The starting design was a nanobody that sat against helices of a plasmid stabilization protein from Methylomonas, touching it with all three CDR loops.

Target sequence: MVIWTPRARTDLKAIHDYIAQDSPLTAKRIIRELIQKTDSLLVSPYLGKKVPEFEQQELREIGVHSWRIIYQIKFNQAYVVTVVHKRRDFKNSDLSIDQ

Starting nanobody: EVQLVESGGGLVQPGRSLTLSCAASGFIFEFYDMGWYRQAPGKQRELVAAIDDEKTYYADSVKGRFTISRDNAKNSIYLQMNSLRPEDTALYYCAKFTGDTLLLGPDESAAYWGQGTQVTVSS

Predicted structure:
Amino acid sequence: MVIWTPRARTDLKAIHDYIAQDSPLTAKRIIRELIQKTDSLLVSPYLGKKVPEFEQQELREIGVHSWRIIYQIKFNQAYVVTVVHKRRDFKNSDLSIDQ
Amino acid sequence: EVQLVESGGGLVQPGRSLTLSCAASGFIFEFYDMGWYRQAPGKQRELVAAIDDEKTYYADSVKGRFTISRDNAKNSIYLQMNSLRPEDTALYYCAKFTGDTLLLGPDESAAYWGQGTQVTVSS
């Protein structure tokens, strides 16, 4: 499994809770799909495209449905930094990584 | 790498209780169904109990005597086994499921297994 930062785990819970208002089963499927989509980054961390909003921070993204999985590469390993809706603007404060 | 480590097995007299524990790592624990299987010598492995966030399943042979629980903060599941019988003697395995075990049925949705912990119930 790639590394999911505390912020990214919090984002997963928020997404789950939002979807679960309408369908708890769909919420679990979407969350598992988000997690599973990142498995390819274990072997190919540069697979995602560069994030246009923050070119200097070497952020990359992969998409799943309406979600953008934003990750950073450190020591040739992918770190999922945040998960955002594709129609939401995000800012530098959304990129903080707590270790 | 998914790791599941069972503990709490032992030798006990009939009618007594044991609590099994399973510590999990290598995945985001709270989003996956978990369960306990057992295998007695010469028998097929069988699902004993399963749990998601709120729903539980129990095999008929243990219903009312065993209780599964989970603690997402500790990445752990537990099996409280009360009123133990000699037929409960088995190797007990912790399992992580990849799908919706309570909808799809046991065994074929389990992806990862621990090494097991032995429970022996005899006089």

Numbering runs sequentially along each chain, not by an antibody scheme. In CDR1, Ile28 rested against target Met1, Trp4 and Ile35, and Phe31 against target Leu12, His16 and Ile31. Target Arg32 met the binder's Phe31 backbone, Tyr32 and Asp33. In CDR2, Asp52 formed a salt bridge with target Lys28, while Leu103 in CDR3 lay on target Leu25. All structures and binding outcomes here were computed by a predictive model, not measured. Each step changed the best design so far, the incumbent, and its changes were dropped unless described as kept.

With Asp100 to Thr and Ala111 to Val, predicted binding weakened. In CDR3, Asp100 had only grazed target Leu25 and Arg32, and Ala111 had no consistent contact. The variant could not be placed reliably. Losing an acid near an arginine may have mattered, but neither change was tested alone.

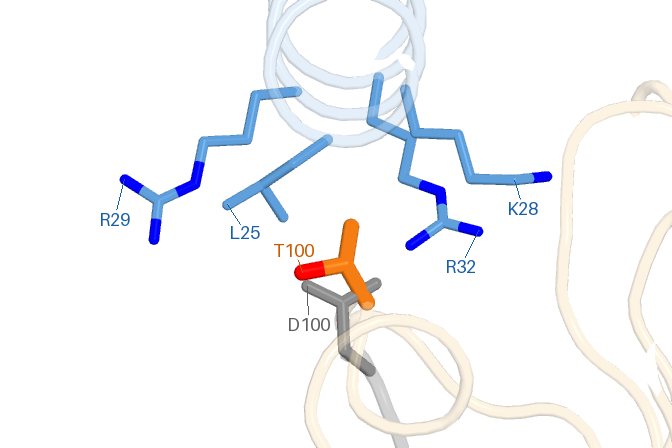
Asp100 to Thr, with the old side chain gray, the new one orange, and target Leu25, Lys28, Arg29 and Arg32 blue. In every panel, a dashed line is a polar contact in that particular model; the description keeps to bonds found in a majority of the models.

The variant with Ile28 to Met and Glu30 to Tyr looked like a worse binder than the incumbent in the prediction. Ile28 had occupied the hydrophobic patch around target Trp4, while Glu30 had skimmed target Lys13. No dependable pose emerged to show whether the flexible methionine or the bulky, uncharged tyrosine was responsible.

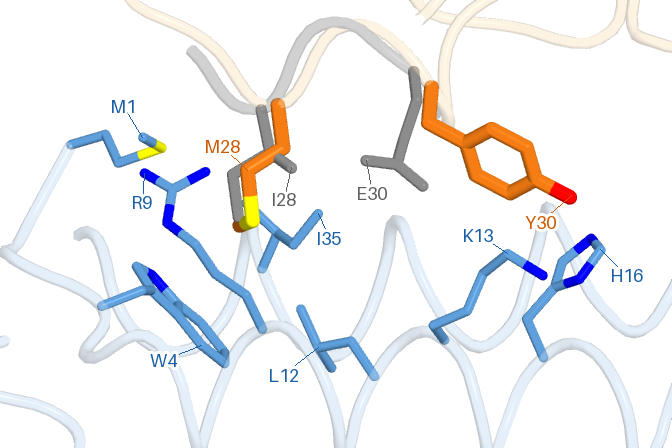
Ile28 to Met and Glu30 to Tyr, near target Met1, Trp4, Lys13 and Ile35.

Once Ile28 was changed to Leu, binding was expected to increase, and the change was kept. Leucine touched the same target residues, Met1, Trp4 and Ile35, while nearby Phe31 left target His16 and gained target Ile35. Moving the side chain's branch point probably let CDR1 settle more comfortably on this nonpolar surface.

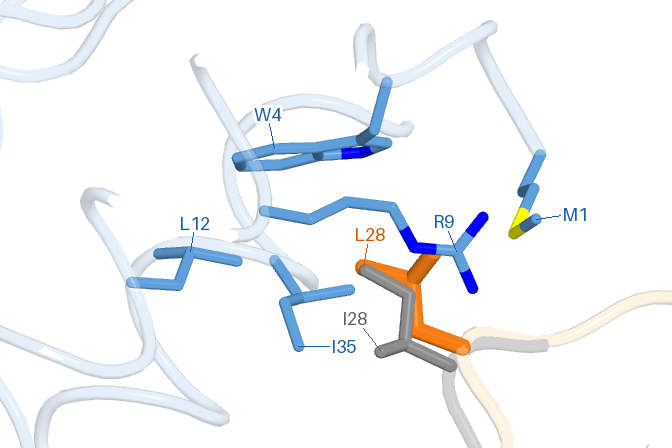
Ile28 to Leu, among target Met1, Trp4 and Ile35.

Predicted binding after Asp52 to Glu and Leu103 to Trp was reduced. Glu52 still touched target Lys28 but lost the salt bridge, and Trp103 gave up leucine's contact with the same lysine. This suggested that the acid's length mattered as well as its charge, although the bulky tryptophan could equally have caused the loss.

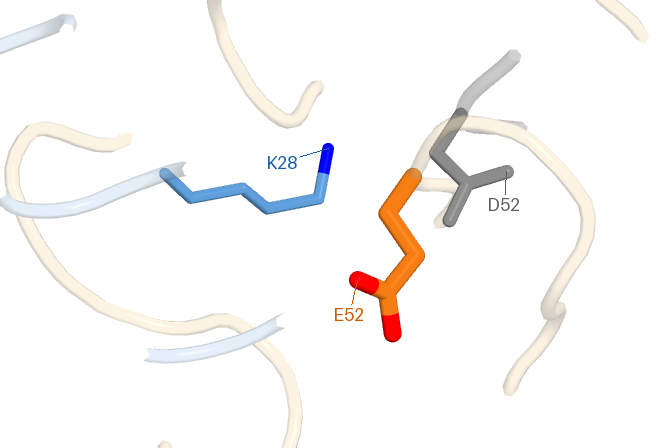
Asp52 to Glu, beside target Lys28.

With Gly26 to Met, modelled binding weakened sharply. This CDR1 glycine had only brushed target Met1, and the variant's placement was uncertain, so contacts did not explain the drop. Glycine may have allowed a backbone shape that larger residues resist.

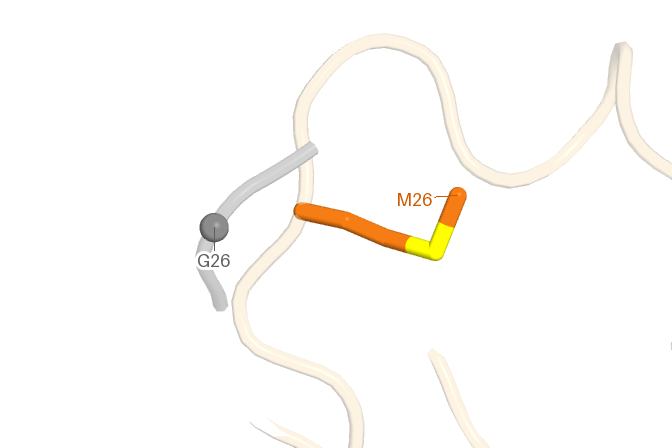
Gly26 to Met, with no target residue close enough to draw.

The variant with Glu30 to Tyr and Phe31 to Gln was predicted to be a far worse binder than the incumbent. Glu30 had by now formed a salt bridge with target Arg9, and Phe31 lay among target Leu12, Lys13, Ile31 and Ile35. Removing both the charge and the hydrophobic ring presumably unmoored CDR1, as no trustworthy pose was found.

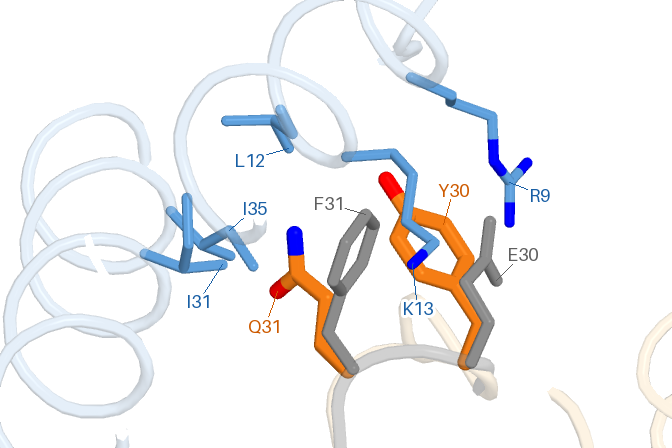
Glu30 to Tyr and Phe31 to Gln, overlaid on the earlier pose near target Arg9, Leu12 and Ile31.

Once Thr98 to Asp and Thr101 to Val were made, binding was expected to rise, and both were kept. Asp98 only grazed target Arg32 and Gln36, and position 101 stayed off the target. Elsewhere in CDR3, Asp100 switched its salt bridge from target Arg32 to target Lys28. The benefit may have come from a loop adjustment or from extra negative charge near a basic surface.

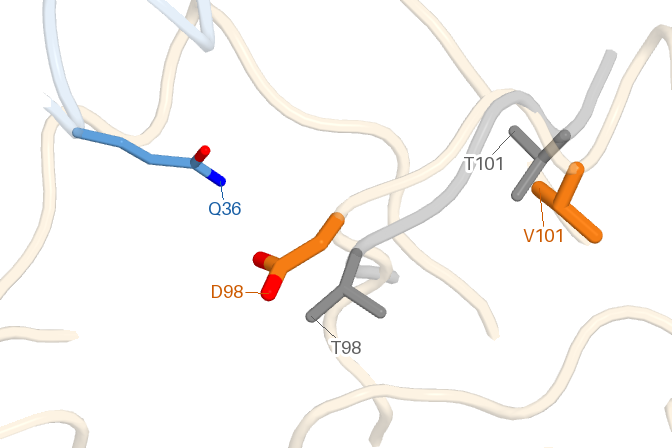
Thr98 to Asp and Thr101 to Val, with target Gln36.

Computed binding after Phe27 to Tyr and Asp52 to Arg was greatly reduced. Either ring at position 27 hardly reached target Met1. Arg52, however, replaced a salt bridge with a positive charge beside target Lys28, and Asp100 also lost its hold on that lysine. Repulsion was the likeliest explanation.

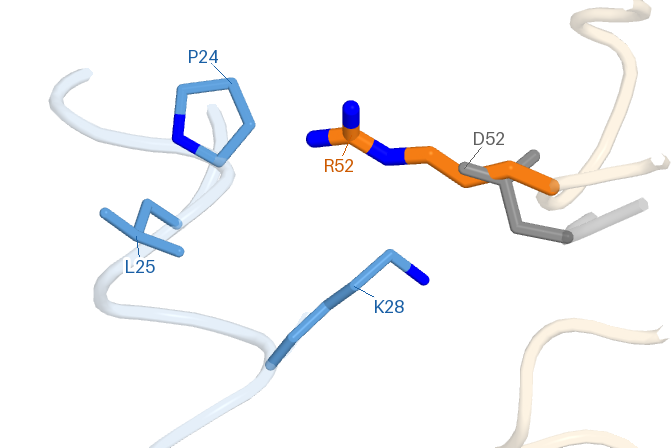
Asp52 to Arg, near target Pro24, Leu25 and Lys28.

With Glu30 to Asp and Phe31 to Asn, predicted binding fell steeply. The variant had no reliable pose. A shorter acid might have failed to reach target Arg9, and a small amide was probably a poor substitute for a ring against target Leu12, Ile31 and Ile35.

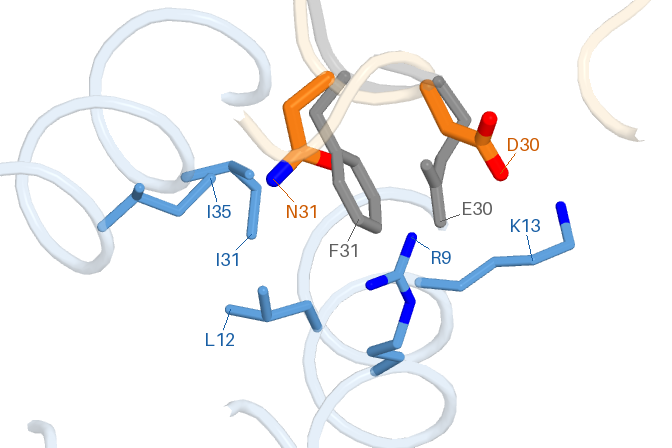
Glu30 to Asp and Phe31 to Asn, overlaid on the earlier pose near target Arg9, Leu12 and Ile35.

The variant with Ser109 to Thr and Ala110 to Pro looked like a better binder in the model and was kept. Neither CDR3 position held a lasting target contact before or after, but Asp98 gained a backbone hydrogen bond with target Arg32. Proline and threonine both restrict the backbone, so they may have steadied the loop.

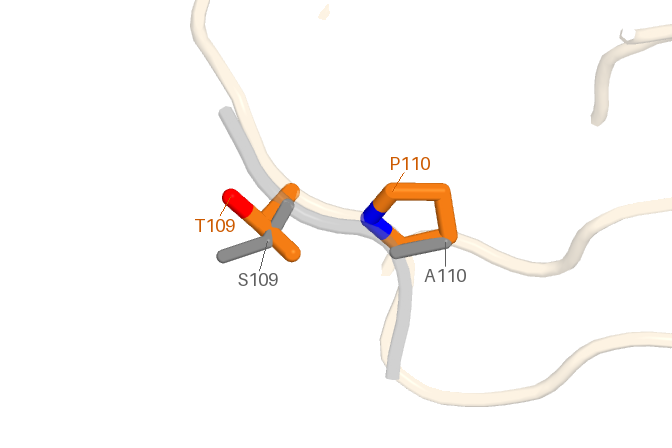
Ser109 to Thr and Ala110 to Pro, with no target residue within drawing range.

Once Leu104 was changed to Gly, binding was expected to stay about level, and the incumbent stood. Neither residue consistently touched the target, so this side chain appeared dispensable.

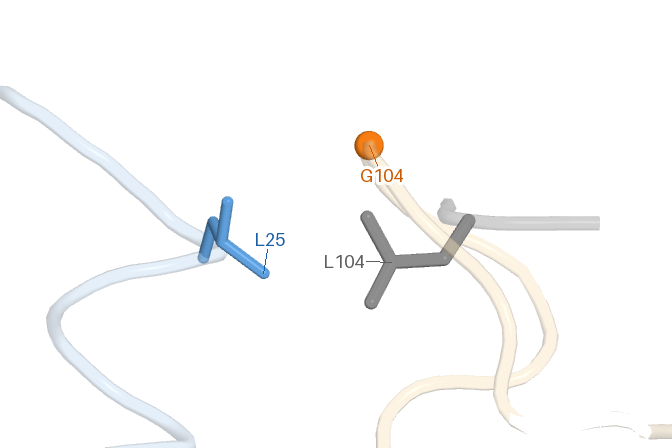
Leu104 to Gly, with target Leu25.

Predicted binding after Asp52 to Gln and Asp98 to Glu was much reduced. Neutral Gln52 scarcely touched target Lys28, and Asp100 lost its salt bridge there too. Glu98 traded the backbone hydrogen bond with target Arg32 for a hydrogen bond to target Gln36. A new bridge from binder Asp53 to the lysine apparently did not compensate.

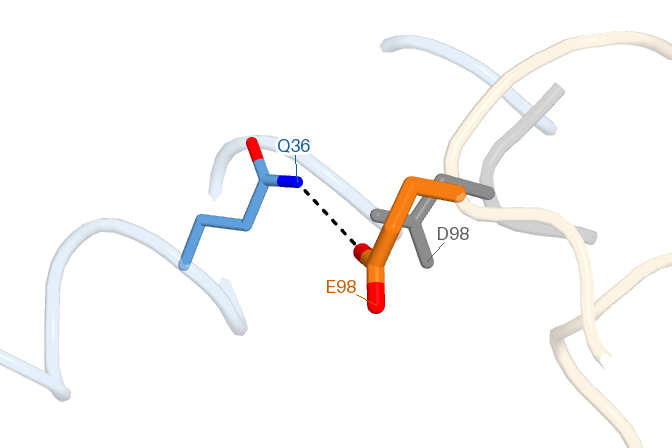
Asp98 to Glu, beside target Gln36.

With Phe31 to Trp and Tyr32 to Phe, modelled binding weakened. Both rings retained their contacts, and Trp31 added target His16. Yet the salt bridges from Glu30 to target Arg9 and from Asp33 to target Lys28 disappeared, as did Asp52's packing on that lysine, although Asp53 gained a bridge to it. The larger ring may have displaced its neighbors.

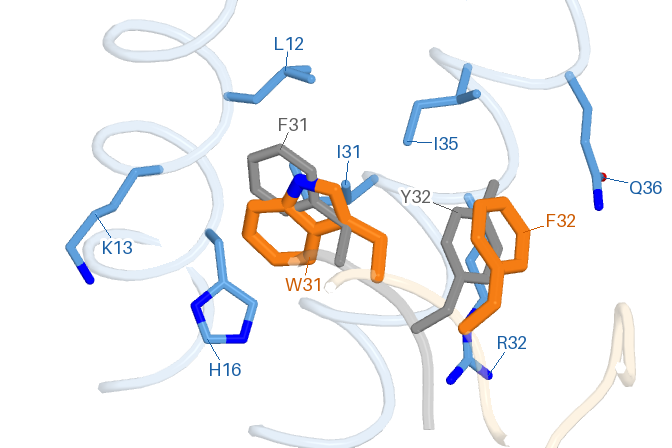
Phe31 to Trp and Tyr32 to Phe, among target Leu12, His16, Arg32 and Ile35.

The variant with Gly99 to His and Leu104 to Gln was computed to be a worse binder than the incumbent. His99 lost glycine's backbone hydrogen bond with target Arg32, while position 104 remained out of steady contact. The lost bond seemed the likelier cause.

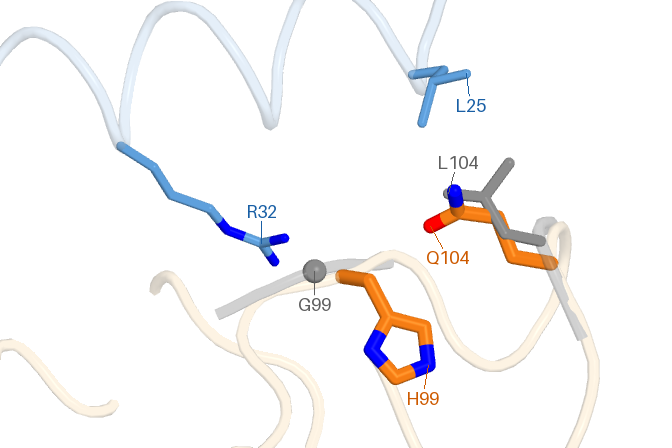
Gly99 to His and Leu104 to Gln, with target Leu25 and Arg32.

Once Asp53 to Thr and Asp98 to Thr were made, binding was expected to decrease. Position 53 skimmed target His16 either way, but restoring Thr98 removed a backbone hydrogen bond with target Arg32. The step also took two acids away from a binder facing basic residues, which may have contributed.

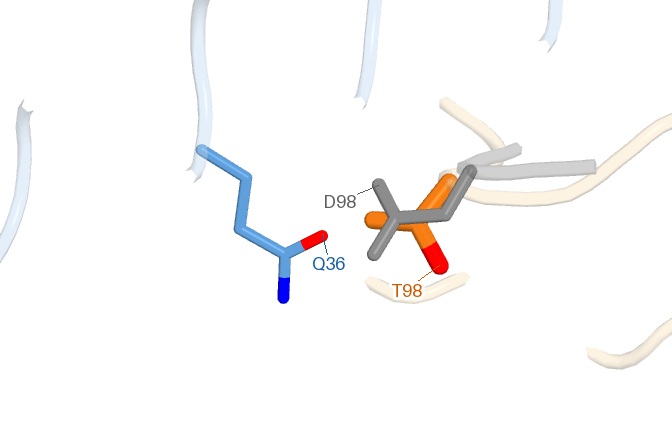
Asp98 to Thr, beside target Gln36.

Predicted binding after Leu104 to Gly and Pro106 to Gly was improved, and both were kept. Neither position had a steady target contact, but Leu103 gained packing against target Lys28, while Asp98 lost its backbone bond with target Arg32. Since Gly104 alone had been neutral, the gain pointed to Gly106, alone or in combination. A more flexible loop perhaps let Leu103 lie closer.

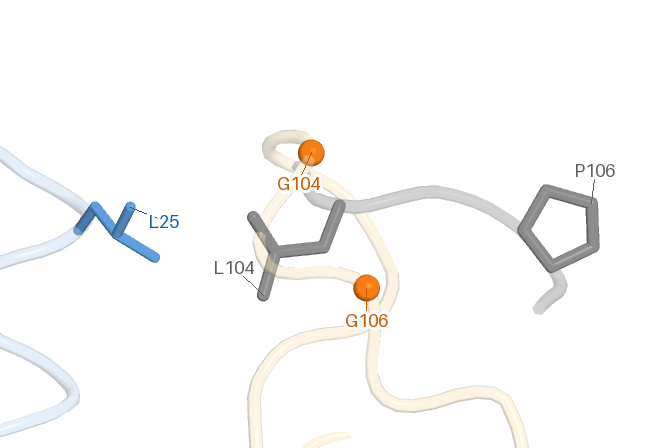
Leu104 to Gly and Pro106 to Gly, with target Leu25.

With Leu28 to Ile and Leu103 to Glu, computed binding weakened greatly. Ile28 picked up target Met1, but Phe31 slipped from target Lys13 and Ile35 toward target His16. Leu103 had covered target Pro24, Leu25 and Lys28, whereas Glu103 reached only the leucine, and Asp52 lost packing on the lysine. Undoing the earlier gain and putting a charge on a nonpolar contact probably both hurt.

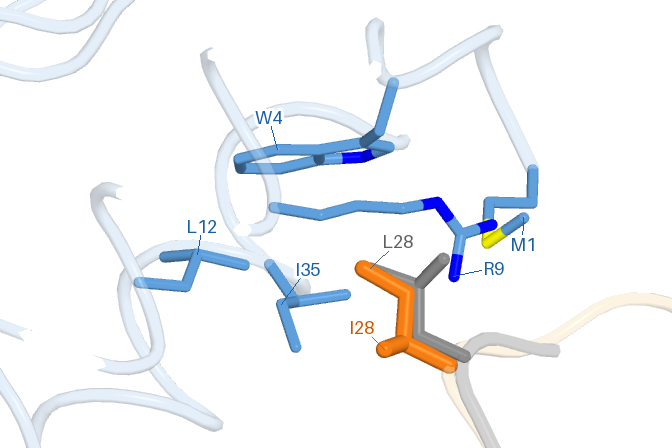
Leu28 to Ile, among target Met1, Trp4 and Ile35.

The variant with Phe31 to Tyr and Asp33 to Tyr looked like a far worse binder in the prediction. Tyr31 lost target Leu12, Lys13 and Ile35, and Tyr33 gave up salt bridges to target Lys28 and Arg32. Gly99 lost its hydrogen bond, and binder Arg70 came close to the like-charged lysine. New bonds to that lysine from Glu30 and Asp53 apparently could not offset this.

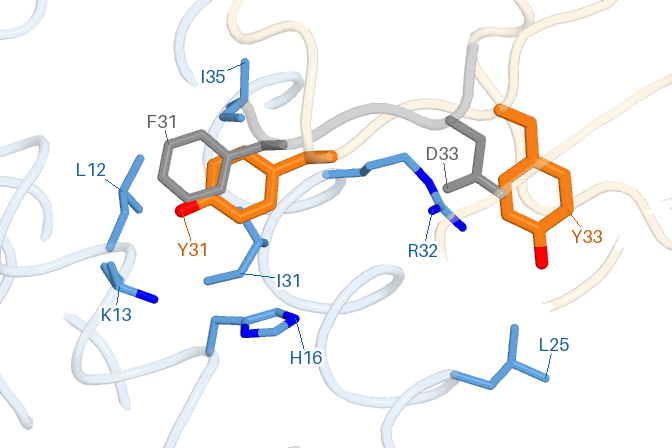
Phe31 to Tyr and Asp33 to Tyr, near target His16, Leu25, Ile31 and Arg32.

Once Gly26 to Val and Phe31 to Ala were made, binding was expected to drop far below the incumbent's. No credible pose emerged. Alanine removed the ring that had lain among target Leu12, Ile31 and Ile35, and replacing Gly26 had already been costly with methionine, so either change might have sufficed.

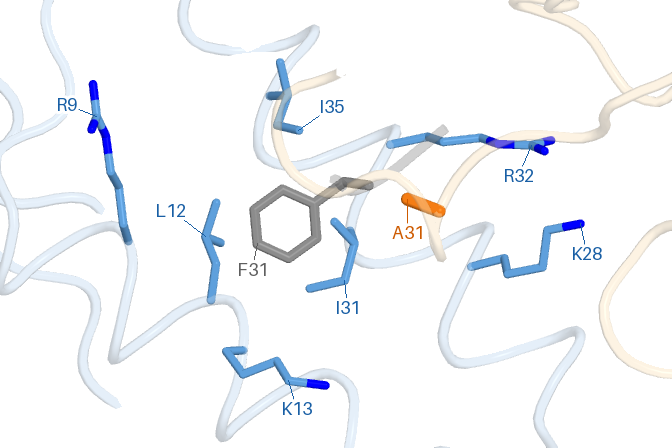
Phe31 to Ala, among target Leu12, Lys13, Ile31 and Ile35.

The best design overall carried Ile28 to Leu, Thr98 to Asp, Thr101 to Val, Leu104 to Gly, Pro106 to Gly, Ser109 to Thr and Ala110 to Pro. It was predicted to bind far better than the start, with a confidently modelled interface.

Final nanobody: EVQLVESGGGLVQPGRSLTLSCAASGFLFEFYDMGWYRQAPGKQRELVAAIDDEKTYYADSVKGRFTISRDNAKNSIYLQMNSLRPEDTALYYCAKFDGDVLLGGGDETPAYWGQGTQVTVSS

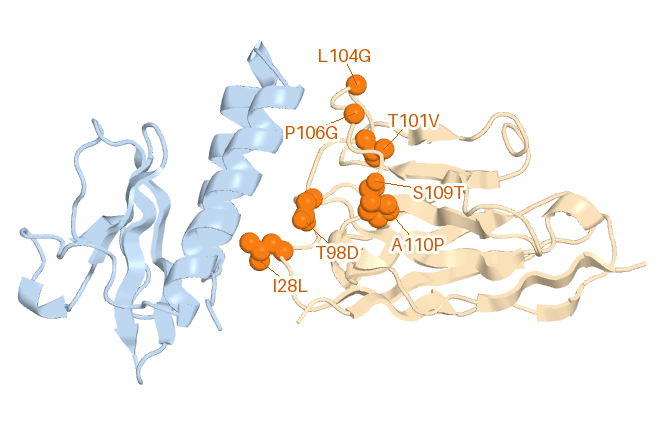
The final complex, with the target pale blue, the binder pale orange and side chains that differ from the start as orange spheres.

The predictions favored a binder that covered the target's nonpolar patches and placed acids around its Lys28 and Arg32. The nonpolar contacts were Leu28 on target Trp4 and Ile35, Phe31 among target Leu12, Ile31 and Ile35, and Leu103 across target Pro24, Leu25 and Lys28. The short acids Asp33, Asp52 and Asp100 bridged to target Lys28, while target Arg32 was held by Asp33, the Tyr32 ring and backbone hydrogen bonds from Phe31 and Gly99. CDR3 positions with little direct contact offered room for predicted gains, probably through loop shape.

The predictions disfavored replacing Gly26, Phe31, Asp33 or Gly99, putting a longer, neutral or positive residue at 52, and putting tryptophan or an acid at 103. Apart from Gly26 to Met, these warnings came from paired changes, so each position's share remained an inference.